# An antibody Fv against a DUF3143 protein from Synechococcales

The site on this DUF3143 domain-containing protein posed a mixed chemical problem. Its helices placed glutamates and glutamines beside leucine and alanine, and the adjoining loops offered mostly small side chains and backbone. A binder had to cover nonpolar surface while accommodating the charged and polar groups around it.

Target sequence: MTFSGSLEELSALVQQLGLPCHWEHKGAFELCVFDDGVSNLKLNWWPETGALRLVGDPEQRVDVERRLAELLAG

Starting Fv, heavy chain (HC) and light chain (LC): VH: EVQLVESGGGVVQPGGSLRLSCVASGFTFSKYNMNWVRQAPGKGLEWVAFVKSDNGEKYYAESVRGRFTISRDDSKNTVFLQMDSLRPEDTAIYYCAKQFRLRRGGIIIVVILHWGQGTLVTVSS VL: QSALTQPASVSGSPGQSITISCTGTSSDIGSSSSVSWYRQHPGEAPKAIIFDVNKRLSGISNRFSGSKFGNTASLTISGLQAEDEADYYCAAVTSGKRTLFGGGTKVTVL

Predicted structure:
């Protein structure tokens, strides 16, 4: 998955998932930590390449990846 | 960081012409729709024109249709507004605006997250 | 193209809550179109504060909230502060192509 906009725009897109999260700067990438008390999902975004990678619990990740891909396609 | 820098504003007589430019940086310009929005002194915001990124389709407010032309040059990251047959009521600050668009199922979500600082156009005799 | 209808001004005292209405039609506010809100301080460009009816943008205080009922959207500012004194505009997009702004509301903090 890729995203070619700004961090502000990506944050607005991620809000459409309806999952509480916060962003942390990690030097080469931005990290969204989904702090819903249940999942260990994290979203990595590399601004230089636009690369997006969702990591965490496979069961919850599959659904969130599908929803995220739909938002990116819009 | 997204930046939008307008230029080309100035003072012109009624019936005259001006060409506004907006140079964009900090994003893949060719993927995003661009707007011009104006604000007359002491008045509210008025959408003026819109150009799509995907097919170059152009839309205008009725107040400017036939007089203004929006265009884009993706190789220069620039959107233009050619303003002809200018009238005193066209006096305003003209903002370049980047549209952010999402689709969530059947819902289209649009917001303007990035605005330039504007360029002043004054039409007076 | 009619503007969306907003009150011209709203005022409140520090710490109070105020609400700004934005009324349109079934083809702009009442349809599947989303509503956004913009704040403009004097001499500055507008800044988005709410999108998709009730979603706050990054860095926007939770004192700002949005809602929609029928053809009317609302922006509520709780815990009113001096920096909230500004002009506020709602916006909706017709058919995903044209943006329609409200006429604007001047918020005064007494």
């Amino acid at each position: 998955m890729t995203f070619s906009g700004s961090l502000e725009e990506l944050s607005a897109l991620v809000q459409q998932l309806g999952l509480p999260c916060h962003w942390e700067h990690k030097g080469a990438f931005e990290l969204c930590v989904f702090d819903d008390g249940v999942s260990n999902l994290k979203l990595n975004w590399w601004p230089e390449t636009g690369a997006l990678r969702l990591v965490g619990d496979p069961e919850q990740r599959v659904d969130v990846e599908r929803r995220l891909a739909e938002l990116l396609a819009g | 960081e997204v930046q939008l820098v307008e230029s080309g504003g100035g003072v012109v007589q009624p019936g005259g012409s001006l060409r506004l430019s907006c140079v964009a940086s900090g994003f893949t310009f060719s993927k995003y729709n661009m707007n011009w929005v104006r604000q007359a002194p002491g008045k509210g915001l008025e959408w003026v024109a819109f150009v799509k990124s995907d097919n170059g389709e152009k839309y205008y407010a009725e107040s400017v249709r036939g007089r203004f032309t929006i265009s884009r040059d993706d190789s220069k990251n620039t959107v233009f507004l050619q303003m002809d047959s200018l009238r005193p009521e066209d006096t305003a600050i003209y903002y370049c605006a980047k549209q952010f668009r999402l689709r969530r199922g059947g819902i289209i979500i649009v917001v303007i997250l990035h605005w330039g600082q504007g360029t002043l156009v004054t039409v007076s005799s | 193209q009619s503007a969306l209808t907003q009150p011209a001004s709203v005022s409140g005292s520090p710490g109070q809550s105020i609400t700004i209405s934005c009324t349109g039609t079934s083809s702009d506010i009442g349809s599947s179109s989303s509503v956004s809100w913009y704040r403009q301080h004097p001499g500055e460009a507008p800044k988005a504060i709410i999108f998709d009816v009730n979603k706050r943008l990054s860095g926007i205080s939770n004192r700002f909230s949005g809602s929609k009922f029928g053809n009317t959207a609302s922006l509520t500012i709780s815990g009113l502060q001096a920096e909230d004194e500004a002009d506020y505009y709602c916006a909706a997009v017709t058919s995903g192509k044209r943006t329609l702004f409200g006429g604007g509301t001047k918020v005064t903090v007494l």

Numbering runs sequentially along each chain, and residues without an HC or LC label belong to the target. All structures and outcomes here came from a prediction model, and real binding may differ. Each mutant was built on and compared with the best design so far, the incumbent.

## 1. LC F51Y

LC F51, a framework residue, lay against A12 and Q15 on the target's first helix. With tyrosine there, the mutant was predicted to bind worse, and the starting design stayed. The model could not place the mutant reliably. The added hydroxyl may have been crowded or left without a partner against the helix.

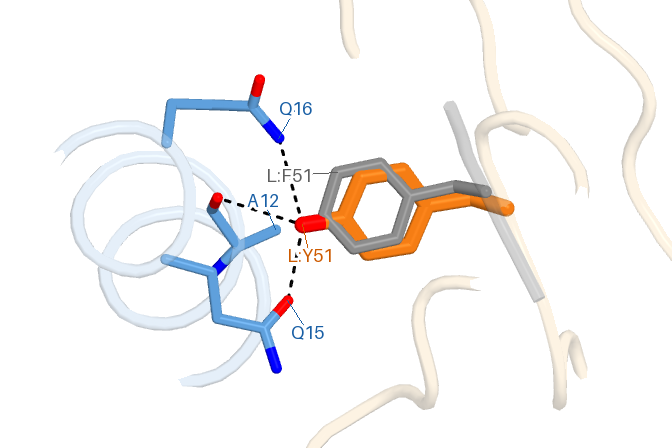
LC F51Y is shown near A12, Q15 and Q16, with the old side chain gray, the new one orange and target residues blue. Each close-up shows one of several predicted models, with close polar atoms joined by dashes; the text counts only contacts that most of the models share.

## 2. HC T28G/F100Y and LC F51R

HC T28 in CDR-H1 grazed S4, HC F100 in CDR-H3 rested on F3, E9 and L13, and LC F51 covered A12 and Q15. The calculation disfavored the triple swap, which was dropped. Its binding mode was uncertain. Both phenylalanines had become more polar, which might have weakened nonpolar packing, but no single swap could be blamed.

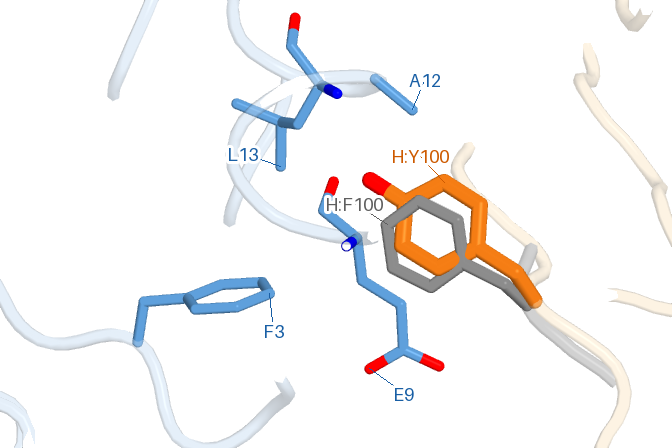
HC F100Y, laid onto the earlier design's pose, is shown with F3, E9, A12 and L13.

## 3. HC R103K

HC R103 in CDR-H3 leaned on G74, the end of the target chain. Lysine left the prediction about level, so the incumbent stood. HC K103 made the same contact, suggesting that another long, positive side chain could do the job of arginine.

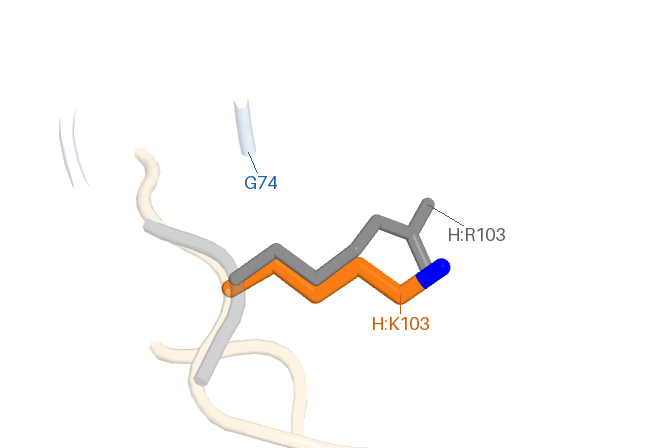
HC R103K is shown beside G74.

## 4. HC F100I/L102I/I109V

All three swaps fell in CDR-H3, where HC F100 met F3, E9 and L13, HC L102 met L13 and Q16, and HC I109 only brushed Q16. This mutant came out behind in the prediction and was set aside. No dependable pose emerged. The side chains were all still hydrophobic, so shape may have been the problem, perhaps through the lost ring or the new branching near the backbone.

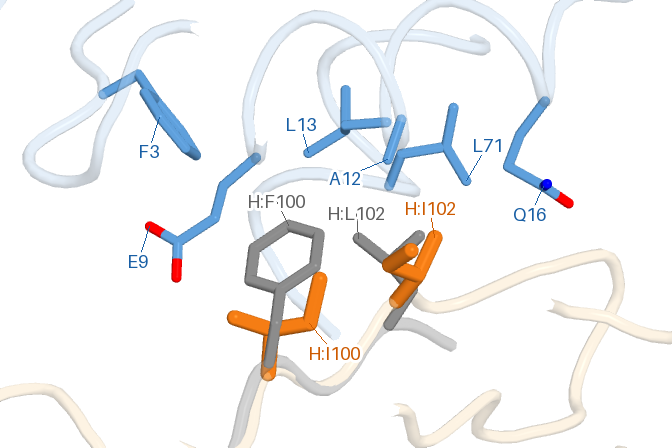
HC L102I and HC F100I, laid onto the earlier design's pose, are shown with F3, E9, A12, L13, Q16 and L71.

## 5. HC F100W

Here HC F100 alone was exchanged, putting a larger ring in place of the one against F3, E9 and L13. The swap was expected to reduce affinity and was not kept. The model did not settle on a complex. Aromatic character was apparently not enough, and the indole may have been too broad for the space.

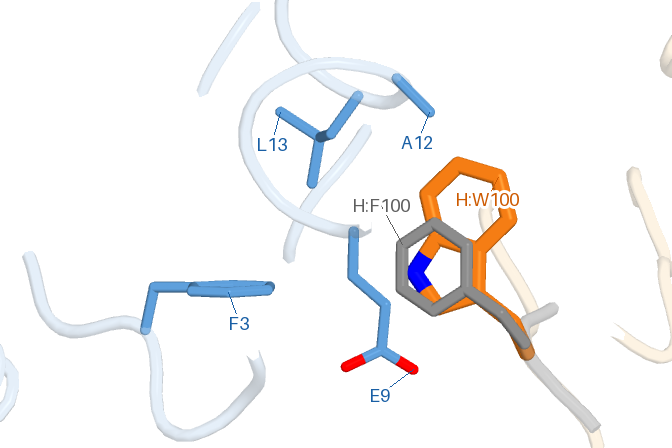
HC F100W is shown with F3, E9, A12 and L13.

## 6. HC Y32H/R103K and LC R98I

HC Y32 in CDR-H1 lay on G5 and hydrogen-bonded to its backbone. HC R103 touched G74, while LC R98 in CDR-L3 had no lasting target contact. The combination was predicted to bind better and became the incumbent.

HC H32 now sat against S4 and hydrogen-bonded to both its side chain and its backbone. HC K103 lay on A73 and formed a backbone-to-backbone hydrogen bond with L71, while LC I98 stayed clear of the target. Elsewhere, HC F27 reached G5, HC K31 reached S4 and HC L102 reached L71. HC R101 lost its bond to the G74 backbone, and LC F51 left Q15.

The compact imidazole, able to donate and accept hydrogen bonds, plausibly suited the small serine. HC R103K had made no clear difference alone, but neither of the other swaps was isolated, so the credit belonged to the set.

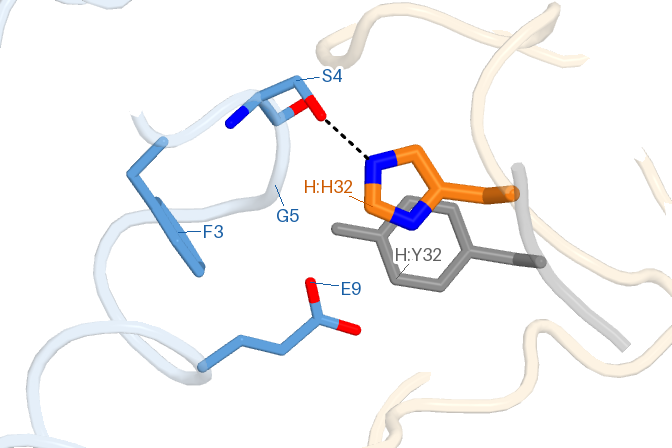
HC Y32H is shown with F3, S4, G5 and E9.

## 7. HC K31N/K103Y/H114Y

HC K31 touched S4, and HC K103 contacted A73 and the L71 backbone. HC H114, at the base of CDR-H3, hydrogen-bonded to S6 and lay against S6, E8 and E9. The result was a predicted loss, leaving the incumbent in place. The mutant's position on the target was unresolved. Removing two positive charges near an acidic surface could have hurt, as could a tyrosine too long to reproduce the histidine's bond to S6.

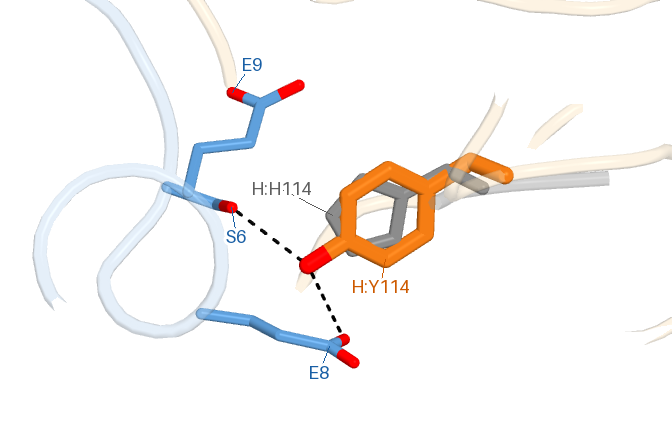
HC H114Y is shown with S6, E8 and E9.

## 8. HC F100V

HC F100, still against F3, E9 and L13, was shortened to valine. The mutant was predicted to bind far worse and was discarded. It yielded no trustworthy pose. Valine was probably too short to span F3 and L13, leaving bare the surface that the ring had covered.

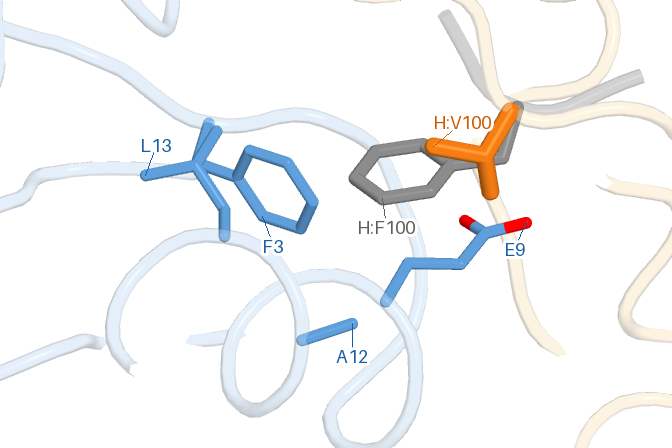
HC F100V, laid onto the earlier design's pose, is shown with F3, E9, A12 and L13.

## 9. HC F100R

This swap replaced the same HC F100 ring, which touched F3, E9 and L13, with a long, positive side chain. It was strongly disfavored by the calculation, and phenylalanine stayed. The model gave no reliable arrangement. Any attraction to E9 presumably failed to repay the cost of putting a charge against F3 and L13. Together with the tryptophan and valine results, this pointed to a need for both nonpolar character and the right size.

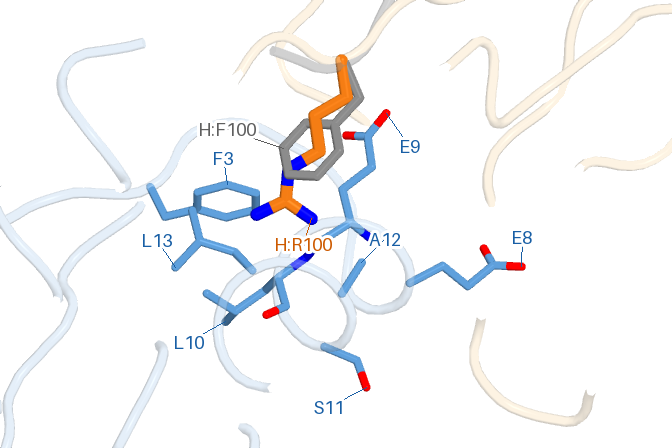
HC F100R, laid onto the earlier design's pose, is shown with F3, E8, E9, L10, S11, A12 and L13.

## 10. HC R104K

HC R104 in CDR-H3 hydrogen-bonded to Q16. The swap to lysine was expected to enhance affinity and was carried forward. HC K104 bonded to both the side chain and the backbone of Q16 and lay against Q16 and L71. Nearby, HC K103 gained contact with E70, and the HC G106 backbone hydrogen-bonded to E70. The slimmer lysine likely fitted better between the two helices, letting the loop settle closer without giving up its charge.

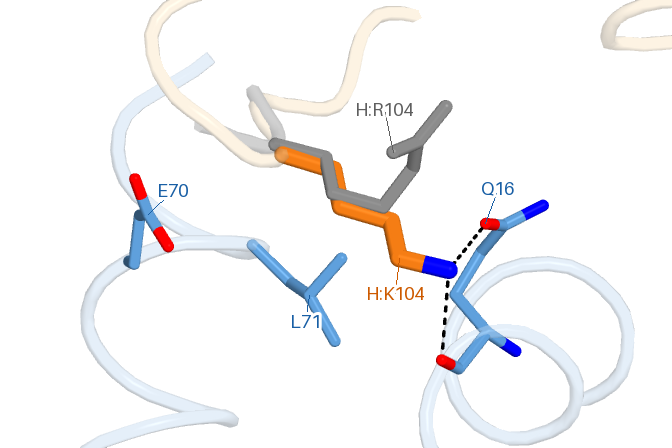
HC R104K is shown with Q16, E70 and L71.

## 11. HC L113F

HC L113, near the base of CDR-H3, rested on E8 and E9. Phenylalanine brought no clear predicted change and was not adopted. The ring extended to A12, and LC K55 gained contact with Q16. However, HC K98 no longer packed against E9, HC H114 no longer packed against S6, and the HC G105 backbone lost a bond to E70. These gains and losses may have cancelled.

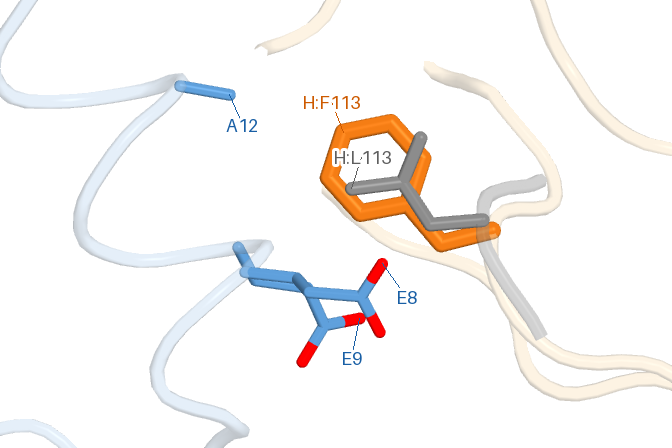
HC L113F is shown with E8, E9 and A12.

## 12. HC G105D

HC G105 in CDR-H3 hydrogen-bonded to E70 through its backbone. With aspartate there, the mutant came out about even in the prediction, and the incumbent held. The backbone bond survived, although the new carboxylate sat near that of E70. A bond made by the backbone can tolerate a change of side chain, and solvent may have screened the repulsion.

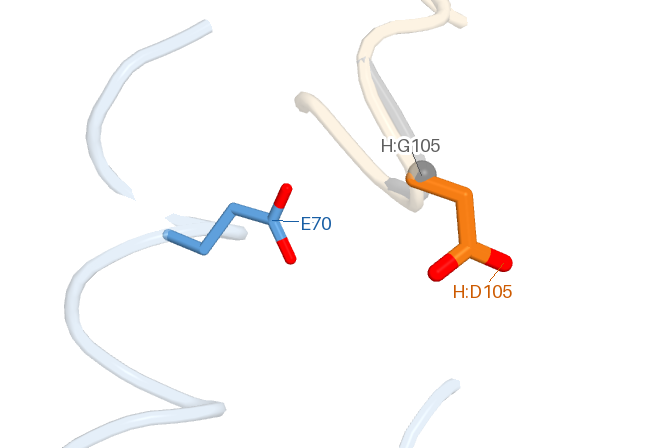
HC G105D is shown beside E70.

## 13. HC K103E

HC K103 lay on E70 and A73 and shared a backbone hydrogen bond with L71. Reversing its charge produced a predicted loss, so lysine was retained. HC E103 made only a glancing contact with G74. HC K31 and HC H32 lost their packing on S4, and HC F100 moved off F3 and onto A12, while LC F51 regained Q15. Repulsion from E70, and perhaps the chain's terminal carboxylate, may have displaced the loop and shifted the whole Fv.

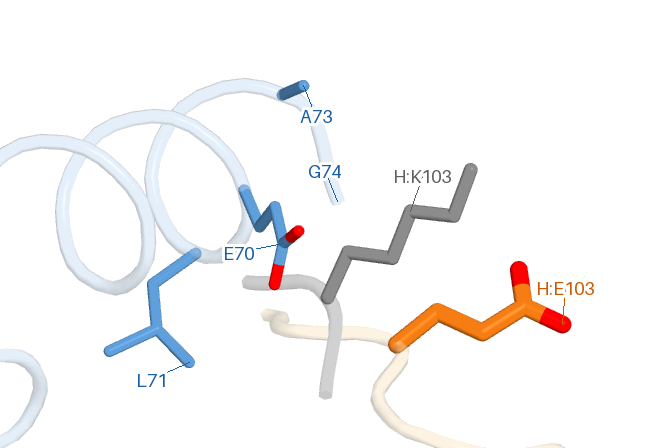
HC K103E is shown with E70, L71, A73 and G74.

## 14. HC G105D/L113F and LC T94V

The HC G105 backbone bonded to E70, HC L113 rested on E8 and E9, and LC T94 in CDR-L3 had no persistent target contact. The calculation favored this mutant, making it the new incumbent.

HC D105 kept the backbone bond despite the neighboring like charge, HC F113 stayed on E8 and E9, and LC V94 remained off the target. HC F100 traded F3 for A12, and LC K55 reached Q16, while HC L102 lost its packing on Q16 and HC K104 lost a hydrogen bond to it. These contacts did not explain the gain. Each HC swap had been neutral alone, so the benefit might have come from their pairing, from an indirect effect of LC T94V, or from all three.

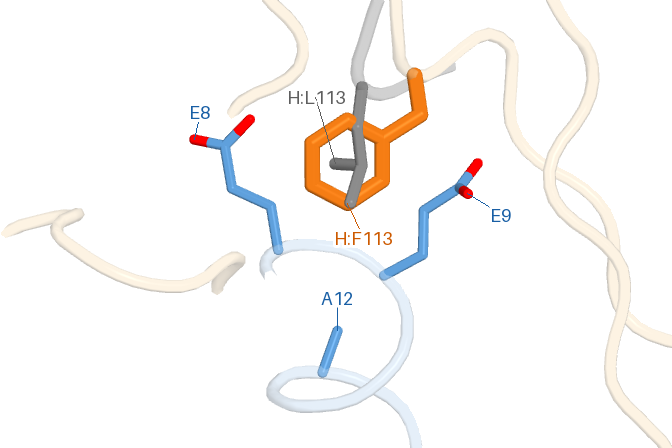
HC L113F is shown with E8, E9 and A12.

## 15. HC L102D/D105N/G106P

HC L102 lay against L13 and L71, and the backbones of HC D105 and HC G106 bonded to E70. Predicted affinity fell sharply, and the mutant was abandoned. No convincing complex was obtained. Aspartate would have put a charge against two leucines, and proline lacks the backbone NH needed to donate a bond to E70. Either could have been costly, although the three swaps were not separated.

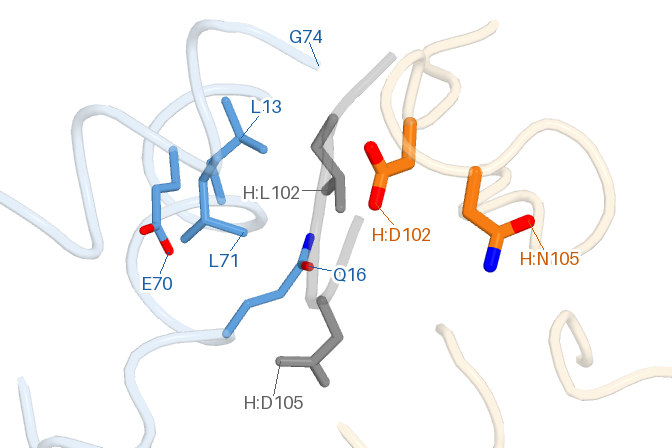
HC L102D and HC D105N are shown with L13, Q16, E70, L71 and G74.

## 16. HC V111F

HC V111 in CDR-H3 made no sustained contact with the target. The phenylalanine mutant was predicted to bind better and replaced the incumbent. HC F111 did not engage the target either, but HC F100 returned from A12 to F3, and HC R101 lost contact with G74. The ring may have supported the loop from within the antibody, though the contacts did not establish a cause.

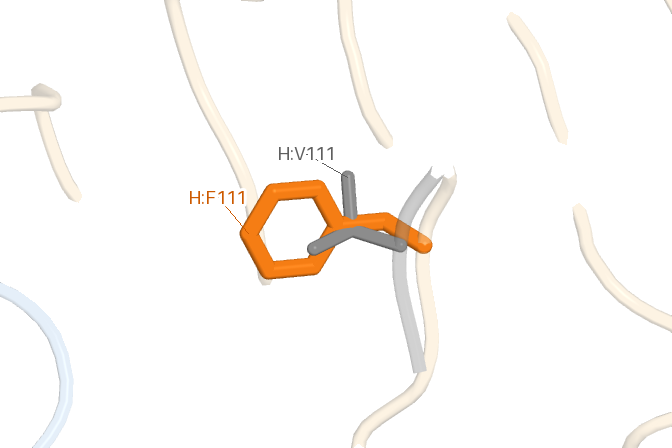
HC V111F is shown with no target residue close enough to be drawn.

## The best design and what the target wants

Mutant 16 was the best overall, carrying HC Y32H/R103K/R104K/G105D/V111F/L113F and LC T94V/R98I. It was predicted to bind far better than the starting design, with moderate confidence in the modelled interface.

Final sequence: VH: EVQLVESGGGVVQPGGSLRLSCVASGFTFSKHNMNWVRQAPGKGLEWVAFVKSDNGEKYYAESVRGRFTISRDDSKNTVFLQMDSLRPEDTAIYYCAKQFRLKKDGIIIVFIFHWGQGTLVTVSS VL: QSALTQPASVSGSPGQSITISCTGTSSDIGSSSSVSWYRQHPGEAPKAIIFDVNKRLSGISNRFSGSKFGNTASLTISGLQAEDEADYYCAAVVSGKITLFGGGTKVTVL

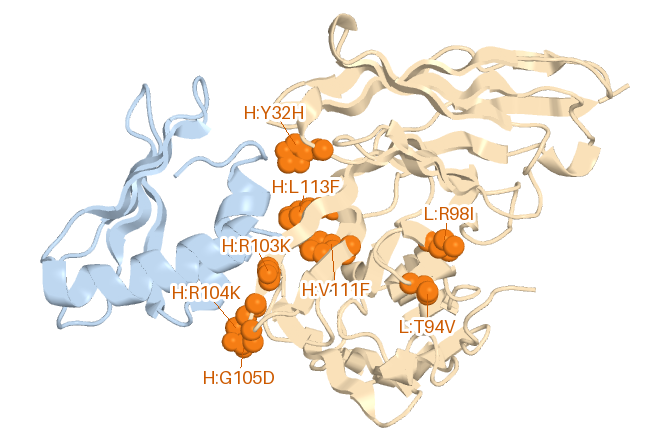
The whole final complex is shown with the target pale blue, the binder pale orange and the side chains that differ from the start as orange spheres.

The predictions favored a nonpolar anchor ringed by polar contacts. The clearest preference was for HC F100 against F3, E9 and L13, where larger, smaller and charged replacements all lost ground. At the edge of the site, LC F51 on A12 was favored over tyrosine.

Toward E70 and L71, the predictions favored a positive side chain at HC 103, lysine over arginine at HC 104, and backbone at HC 105 and 106 free to bond to E70. On the other side, HC H32, adopted as part of a set, bonded to S4. HC H114 bonded to S6 and HC K98 formed a salt bridge with E9, though neither was tested alone. HC 113 accepted leucine or phenylalanine over E8 and E9, and phenylalanine was favored at HC 111 even without a target contact.

The calculations argued most directly against replacing HC F100 or placing an acid at HC 103, although an acid was tolerated at HC 105. On weaker evidence from combined swaps, they also discouraged a charge at HC 102, proline at HC 106 and tyrosine at HC 114.